The target is a hemerythrin-like domain-containing protein from Sphingomonas.

Target sequence: MRKRIEELIEQHRDVRSALARLTALFDLPYQDAEPHLYAARADIGRRVMRCLKFQDEVVLAPLHERGLLSRIPCSASIESRTRELRLLYSAHIVDWTAGAIAKDWPGYIASAKRLNVLLHELTALKETQLYPEAIRLLDRA

Starting nanobody (VHH), numbered sequentially: QVQLQESGGGLVQAGGSLRLSCAVSGIELDKYSLYWYRQAPGKQRELVAIITANDSILYADSAKGRFTISRDNTKNTVYLQMDNLKPEDTAVYYCNAFEGKGSYWGQGTQVTVSS

Folding the sequences together gives this model.
Amino acid sequence: MRKRIEELIEQHRDVRSALARLTALFDLPYQDAEPHLYAARADIGRRVMRCLKFQDEVVLAPLHERGLLSRIPCSASIESRTRELRLLYSAHIVDWTAGAIAKDWPGYIASAKRLNVLLHELTALKETQLYPEAIRLLDRA
Amino acid sequence: QVQLQESGGGLVQAGGSLRLSCAVSGIELDKYSLYWYRQAPGKQRELVAIITANDSILYADSAKGRFTISRDNTKNTVYLQMDNLKPEDTAVYYCNAFEGKGSYWGQGTQVTVSS
């Protein structure tokens, strides 16, 4: 269990690196950022989806199968924040087409920064509160 | 000064309908994404519906097929039509407006669904 959670934390680091590459473009005028936006946005999407799938397999599914989720106080908050972030991200993708970004570069930056803050907060909550409890509960079996 | 004020909450029997309104002042509604959240006692706050500045509409799974978000920019008002209400829809409902640098919240309106 501990080794798998260390892999998950490594994937969080990879997501943070991808986010940093995107946010570095925000200091540029749109014209200079535009050639890099598609690849940077797609890279974040791929890494987040990989991370969520791995978390389900190695943390959430085992906890659920053993009825242990209710013993972790933060699990309800994490579940609720995950649903919120997924919906906000979906809205962000639908709204911010290439044409929309071209018309309102500052608006896109603000929307993306909001999602970055929410993702960082959720990731920190998982690493500090969910994962330590998952190790404690699952390794004892 | 930005103000959001929800109204239209109340007591309704299961299967009934309510229409919530959120009157907005101090901003031009068409530049903001608008959200309905709800929170039941002892529960986490839940995002239920979105209408974006570009008029894209999204719903949480708990709301799909029963709730409808809309807005009227001439009245500077956003709505949540809630149909086929269930006791689990009992909560304080909040509207929220977000644009770039600002996020604004209303005070909430209570919705109570009895069996």

All structures and changes in binding described here are computed, not measured.

The predicted binding call for S33R/N96Q/F98W is a loss relative to the starting design, which remains the baseline. In CDR1, Ser33 only grazes target Asp95, whereas Arg33 forms a salt bridge with it. In CDR3, Trp98 keeps the contact Phe98 makes with target Arg114 and adds Ser111, while position 96 stays marginal. Binder Gln44 loses target Ala76, and binder Asn54 no longer rests against Asp95, so the larger side chains may gain their contacts at the expense of the fit elsewhere.

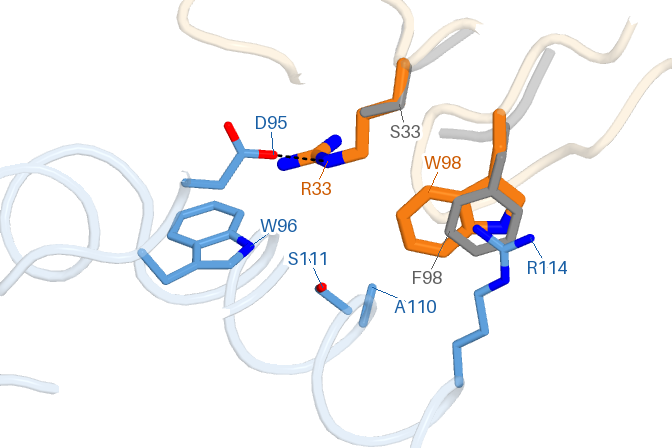
F98W and S33R near target Asp95, Ser111 and Arg114, with old side chains gray, new ones orange and target residues blue. In every panel, a dashed line is a polar contact in that particular model; the text follows the consensus of the predictions, so the two can differ.

Swapping in N54D/L58R/Y59N, all in CDR2, is expected to leave the nanobody a weaker binder. Asn54 hydrogen-bonds to target Asp95, but Asp54 contacts Val94 instead, plausibly because the carboxylates repel. Leu58 lies against target Leu87, Ser90 and Ala91; Arg58 keeps Leu87 and hydrogen-bonds to Ser90 but gives up Ala91. Position 59 remains peripheral. The nanobody shifts, gaining CDR1 contacts while its framework loses the Tyr37 hydrogen bond to target Glu84 and the Gln44 contacts with Ala76 and Ser77.

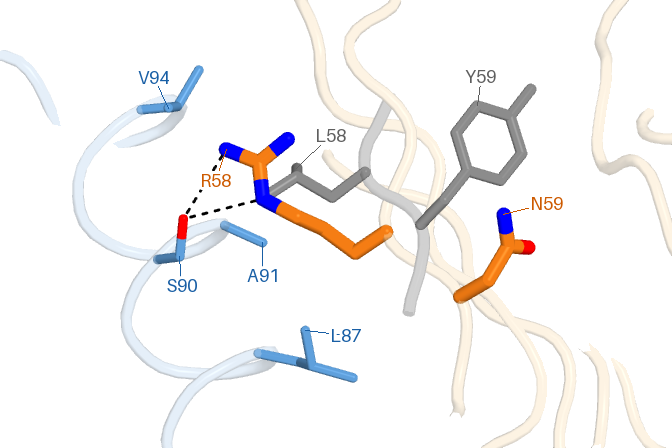
L58R and Y59N beside target Leu87, Ser90, Ala91 and Val94.

Judged against the baseline, T52H/L58M confers greatly diminished predicted binding. No reliable complex emerges, so only the original contacts can guide interpretation. Thr52 in CDR2 sits against target Asp95 and hydrogen-bonds to it, a geometry that a bulkier imidazole may not reproduce. Methionine keeps position 58 hydrophobic but is longer and more flexible than leucine.

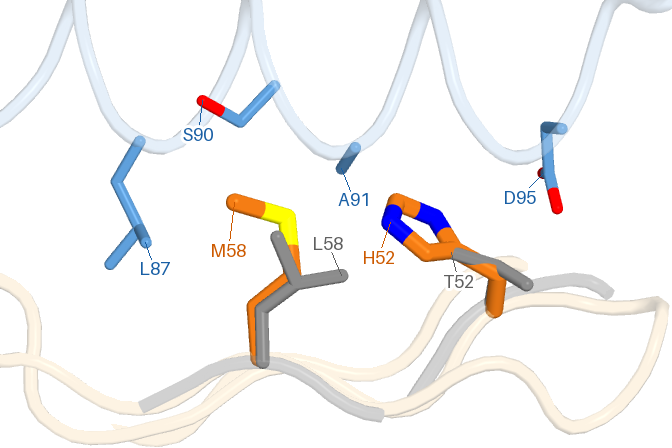
L58M and T52H laid onto the baseline pose, with target Leu87, Ser90, Ala91 and Asp95.

In the model, S33K/L58R sharply reduces binding and leaves the nanobody's placement uncertain. Lysine replaces a serine at the edge of target Asp95, and arginine again replaces the leucine facing Leu87 and Ala91. A long, charged side chain is probably a poor match for that largely nonpolar patch, although Lys33 may share responsibility.

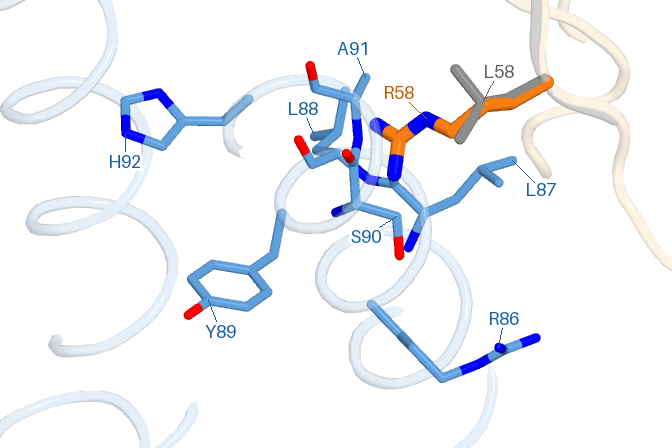
L58R laid onto the baseline pose, near target Leu87, Ser90 and Ala91.

The computed call for T52E/A53N/G100S is a large loss, with no dependable binding mode. Glu52 would put a negative charge where the threonine hydroxyl bonds to target Asp95, making repulsion a likely contributor. Binder Ala53 and Gly100 only brush target Asp95 and Ala110, respectively, so their contacts say little about the effect of enlarging them.

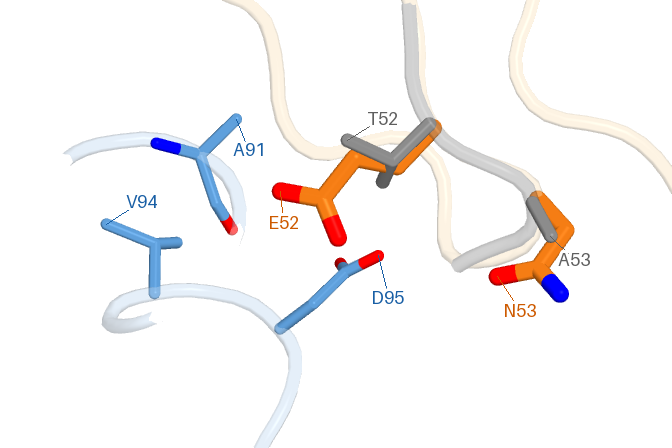
T52E and A53N laid onto the baseline pose, with target Ala91, Val94 and Asp95.

Introducing Y35A/I50V/N54G is predicted to make a far weaker binder, and its orientation is unresolved. Each substitution trims a contacting side chain. Tyr35 in CDR1 covers target Leu88 and hydrogen-bonds to Arg114, Ile50 in CDR2 meets Leu87, Leu88 and Ala91, and Asn54 bonds to Asp95. Losing nonpolar surface and polar partners together probably leaves too little to hold the helix.

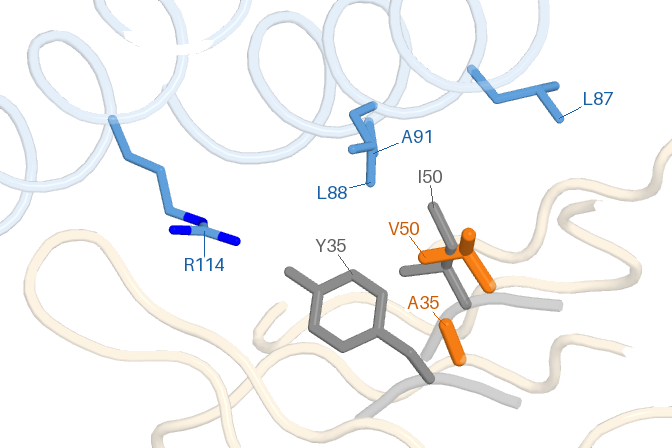
I50V and Y35A with target Leu87, Leu88, Ala91 and Arg114.

Relative to the baseline, Y35K/L58R confers much poorer modelled binding, without a trustworthy pose. Both substitutions put positive charges where uncharged side chains lie against target leucines. Lys35 would also be near target Arg114, the hydrogen-bond partner of the original tyrosine, which could add repulsion to the cost of burying charge.

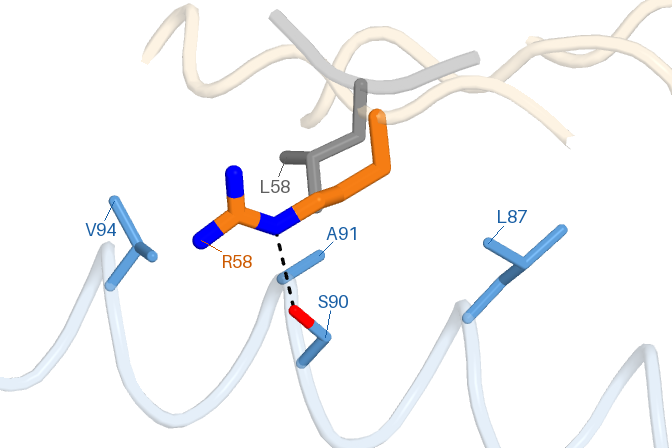
L58R beside target Leu87, Ser90, Ala91 and Val94.

The expected effect of I50Y/T52D/G100D is to reduce binding severely, and no convincing complex forms. Tyrosine may be too large for the space Ile50 occupies against target Leu87, Leu88 and Ala91. Asp52, like Glu52 earlier, would confront target Asp95 with a like charge. Asp100 replaces a CDR3 glycine with little target contact, and its role is unclear.

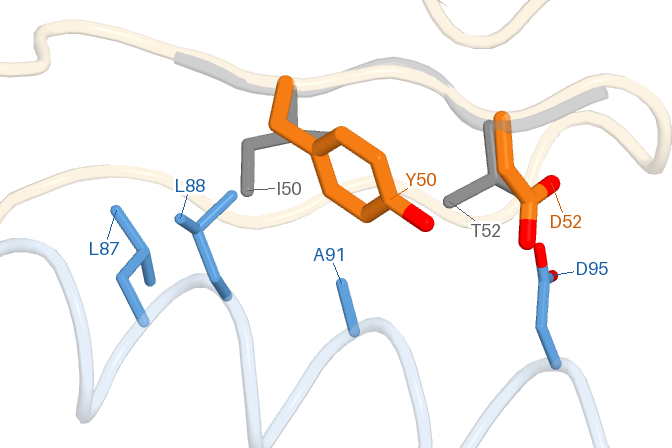
I50Y and T52D laid onto the baseline pose, with target Leu87, Leu88, Ala91 and Asp95.

The predicted call for L58V/F98Y/E99H is a gain, and this mutant becomes the baseline. Val58 retains target Ser90 and Ala91 but no longer reaches Leu87. Tyr98 lies against target Arg114 as phenylalanine did, and neither Glu99 nor His99 in CDR3 makes a sustained contact. The contacts do not explain the improvement. A compact, branched residue may fit position 58 better, but none of the substitutions is tested alone.

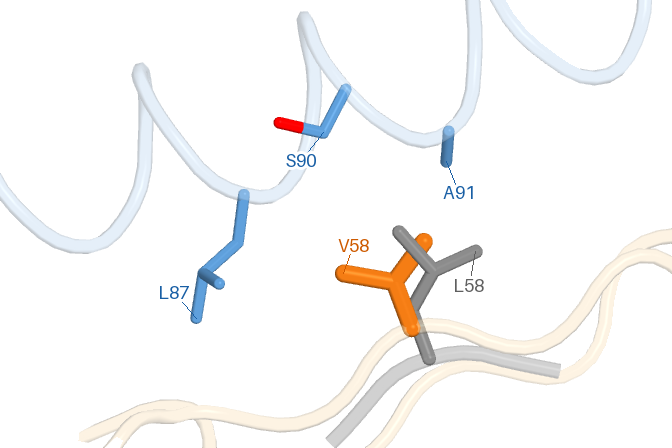
L58V with target Leu87, Ser90 and Ala91.

Swapping in Y35S/S56G/Y98F is expected to give a weaker binder than the new baseline. Ser35 keeps a hydroxyl but loses both target Leu88 and Arg114, presumably because it is too short. In CDR2, Ser56 contacts target Val94 and hydrogen-bonds to Asp95, whereas Gly56 merely skims Val94. Phe98 preserves the Arg114 contact. New hydrogen bonds between binder Asn54 and target Asp95, involving backbone atoms, apparently do not compensate.

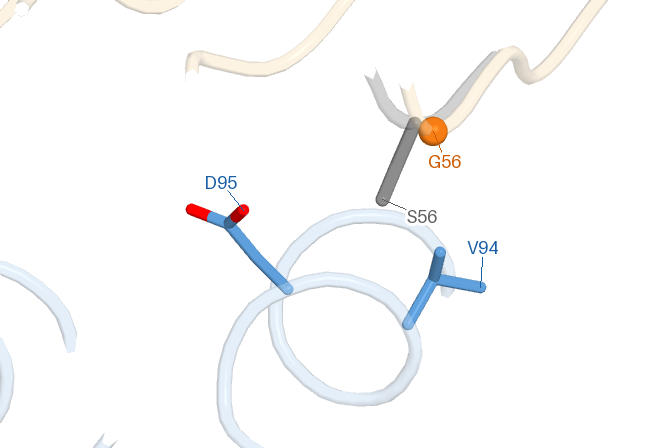
S56G beside target Val94 and Asp95.

Judged against the baseline, L29F/N54R confers improved predicted binding, and both substitutions are carried forward. In the preceding baseline, Asn54 simply rests against target Asp95. Arg54 forms a salt bridge with that aspartate and extends to the loop residue Trp96, offering both a complementary charge and a long side chain to lay against the indole. This is the likelier source of the gain, since position 29 in CDR1 has no persistent target contact with either residue, though an indirect effect of Phe29 remains possible.

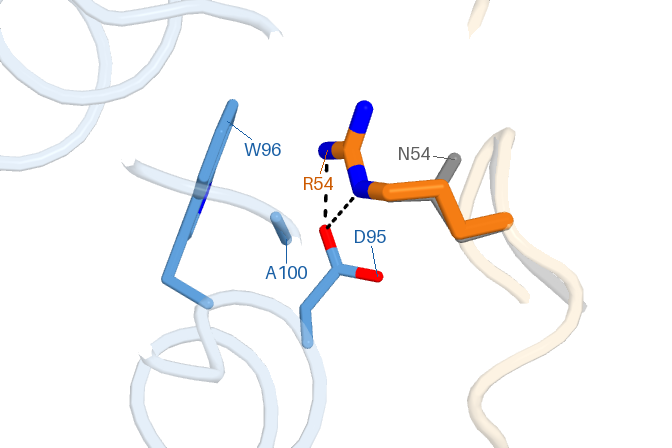
N54R with target Asp95, Trp96 and Ala100.

What Y35W/T52I/S56P does in the model is reduce binding drastically, leaving no credible pose. Ile52 and Pro56 remove hydroxyls that hydrogen-bond to target Asp95, and proline also constrains the CDR2 backbone. Trp35 remains aromatic but may be too bulky for the tyrosine's place between target Leu88 and Arg114.

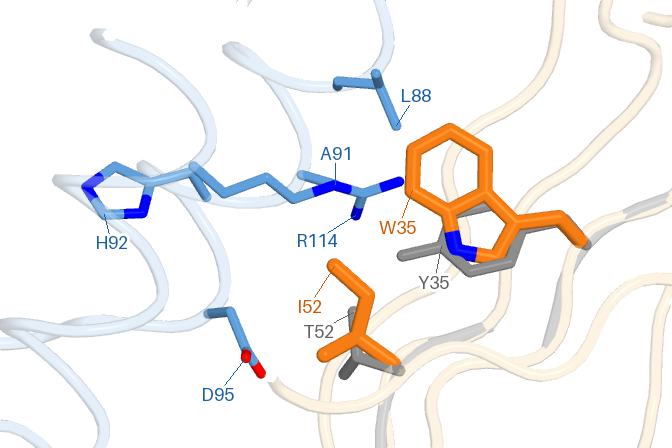
Y35W and T52I laid onto the baseline pose, with target Leu88, Ala91, Asp95 and Arg114.

The computed call for E28T/D55R/S56G is essentially no change, so the baseline stands. Positions 28 in CDR1 and 55 in CDR2 have no lasting target contact before or after. Gly56 gives up the serine's hydrogen bond to target Asp95, and binder Arg54 loses its salt bridge. The contacts do not explain this tolerance, although removing negative charges from the binder may offset the losses. The result suggests that Ser35 mattered more than Gly56 in Y35S/S56G/Y98F.

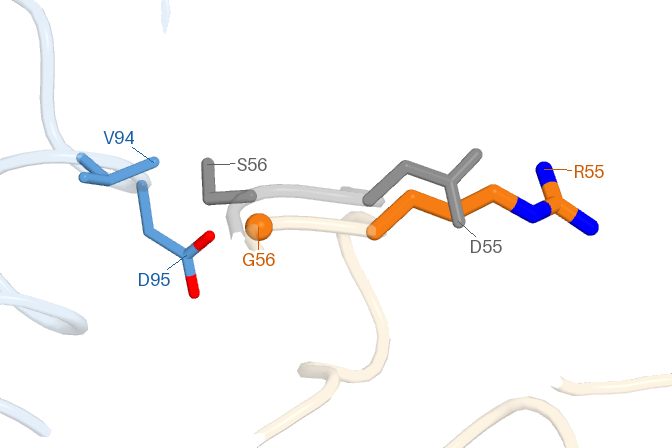
S56G and D55R near target Val94 and Asp95.

Substituting R54Q/Y59F/Y98N is predicted to leave a much weaker binder. Gln54 still touches target Asp95 but lacks the salt bridge and the reach to Trp96, and binder Ser56 fits less closely against Asp95. Phe59, like tyrosine, only grazes target Leu87. Asn98 stays in contact with target Arg114 and adds a hydrogen bond, but this may be a poor exchange for an aromatic ring against the arginine.

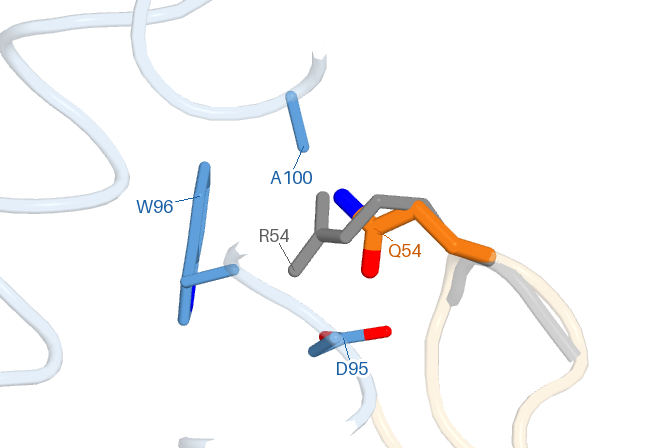
R54Q with target Asp95, Trp96 and Ala100.

Against the baseline, Y35D/R54H confers far lower expected binding, and the complex is not reliably defined. Asp35 could in principle pair with target Arg114, but it puts a short, charged side chain where a ring covered Leu88. His54 is shorter than arginine and mostly neutral, so it is unlikely to replace the interactions with target Asp95 and Trp96.

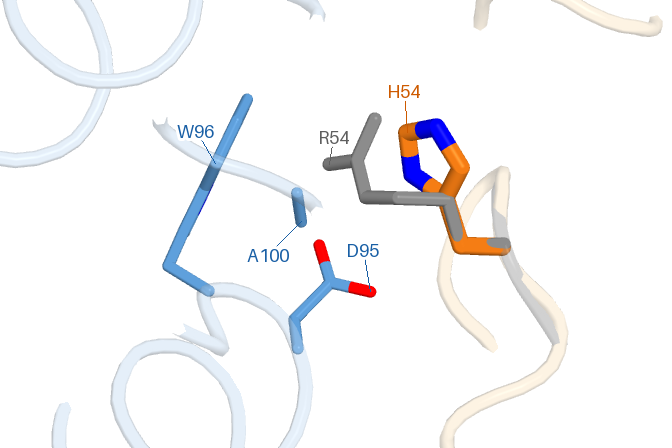
R54H laid onto the baseline pose, with target Asp95, Trp96 and Ala100.

R54V/S56K reduces modelled binding by a wide margin. Val54 hardly reaches target Asp95 and loses Trp96. Lys56 lies against target Val94 without pairing with Asp95, so the serine's hydrogen bond disappears too, and binder Val58 loses target Ser90. Moving the positive charge along CDR2 thus fails to preserve the hold on the aspartate.

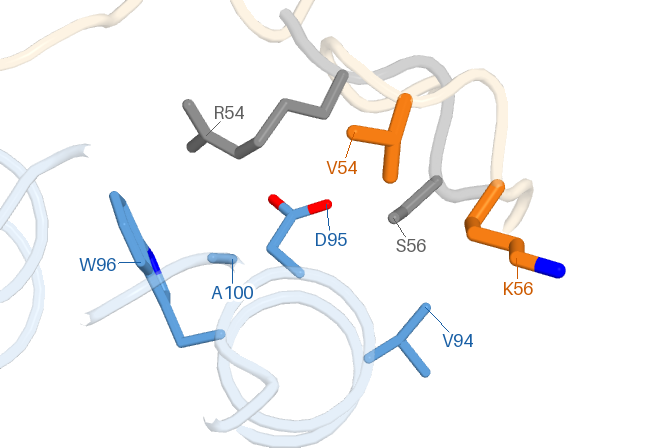
R54V and S56K with target Val94, Asp95, Trp96 and Ala100.

The predicted call for Y35F/S56R/Y59H is no appreciable change, and it is not adopted. Phe35 keeps target Leu88 while losing the hydrogen bond to Arg114, suggesting that the ring matters more than the hydroxyl. Arg56 trades the serine's hydrogen bond for contact with target Val94 alongside Asp95, and His59 stays at the fringe of Leu87. A long, basic residue at 56 therefore appears acceptable when Arg54 is present.

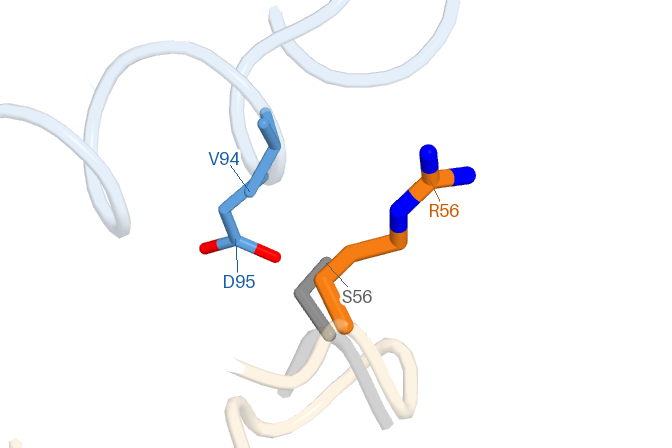
S56R beside target Val94 and Asp95.

Swapping in E28P/L34M/S103D is expected to leave an about equally good binder, and the baseline is retained. Positions 28 and 34 in CDR1 and 103 in CDR3 make no stable target contact with either the old or the new residues, consistent with the neutral result.

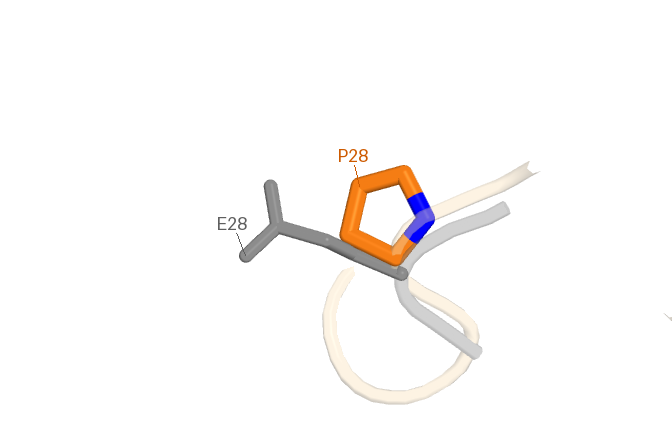
E28P, with no target residue close enough to be drawn.

The best design overall carries L29F/N54R/L58V/F98Y/E99H. It is predicted to bind better than the starting nanobody, and its interface is modelled with confidence.

Final sequence: QVQLQESGGGLVQAGGSLRLSCAVSGIEFDKYSLYWYRQAPGKQRELVAIITARDSIVYADSAKGRFTISRDNTKNTVYLQMDNLKPEDTAVYYCNAYHGKGSYWGQGTQVTVSS

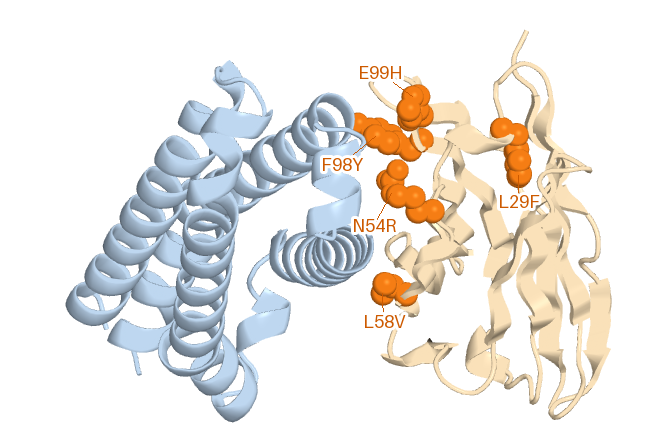
The final complex, with the target pale blue, the binder pale orange and side chains that differ from the start as orange spheres.

The predictions favor a binder that covers the target's helical face at Leu87, Leu88 and Ala91 with moderately sized hydrophobic side chains and meets Asp95 with hydrogen-bond donors and a positive charge. Because substitutions are always combined, the preferences at individual positions are inferences. On the nonpolar face, they point to tyrosine or phenylalanine at binder position 35, isoleucine at 50 and a compact residue such as valine at 58. Near target Asp95, they point to Thr52, which is replaced only in mutants with large predicted losses, and to Arg54, which also reaches Trp96. Position 56 is more permissive, with serine, glycine and arginine all appearing in designs of similar predicted strength. Target Arg114 is best met by an aromatic ring at binder position 98, tyrosine in the best design. The framework residues Tyr37, Gln44, Arg45 and Leu47 carry the rest of the interface, spanning target Ala76 to Leu88, but are never varied.

The predictions disfavor acidic residues at binder positions 52 and 54, long basic residues at 33, charged, small or oversized residues at 35, long side chains at 58, and giving up Arg54. An added salt bridge or hydrogen bond is not enough on its own, as mutants that gain one can still lose predicted binding when the surrounding fit suffers.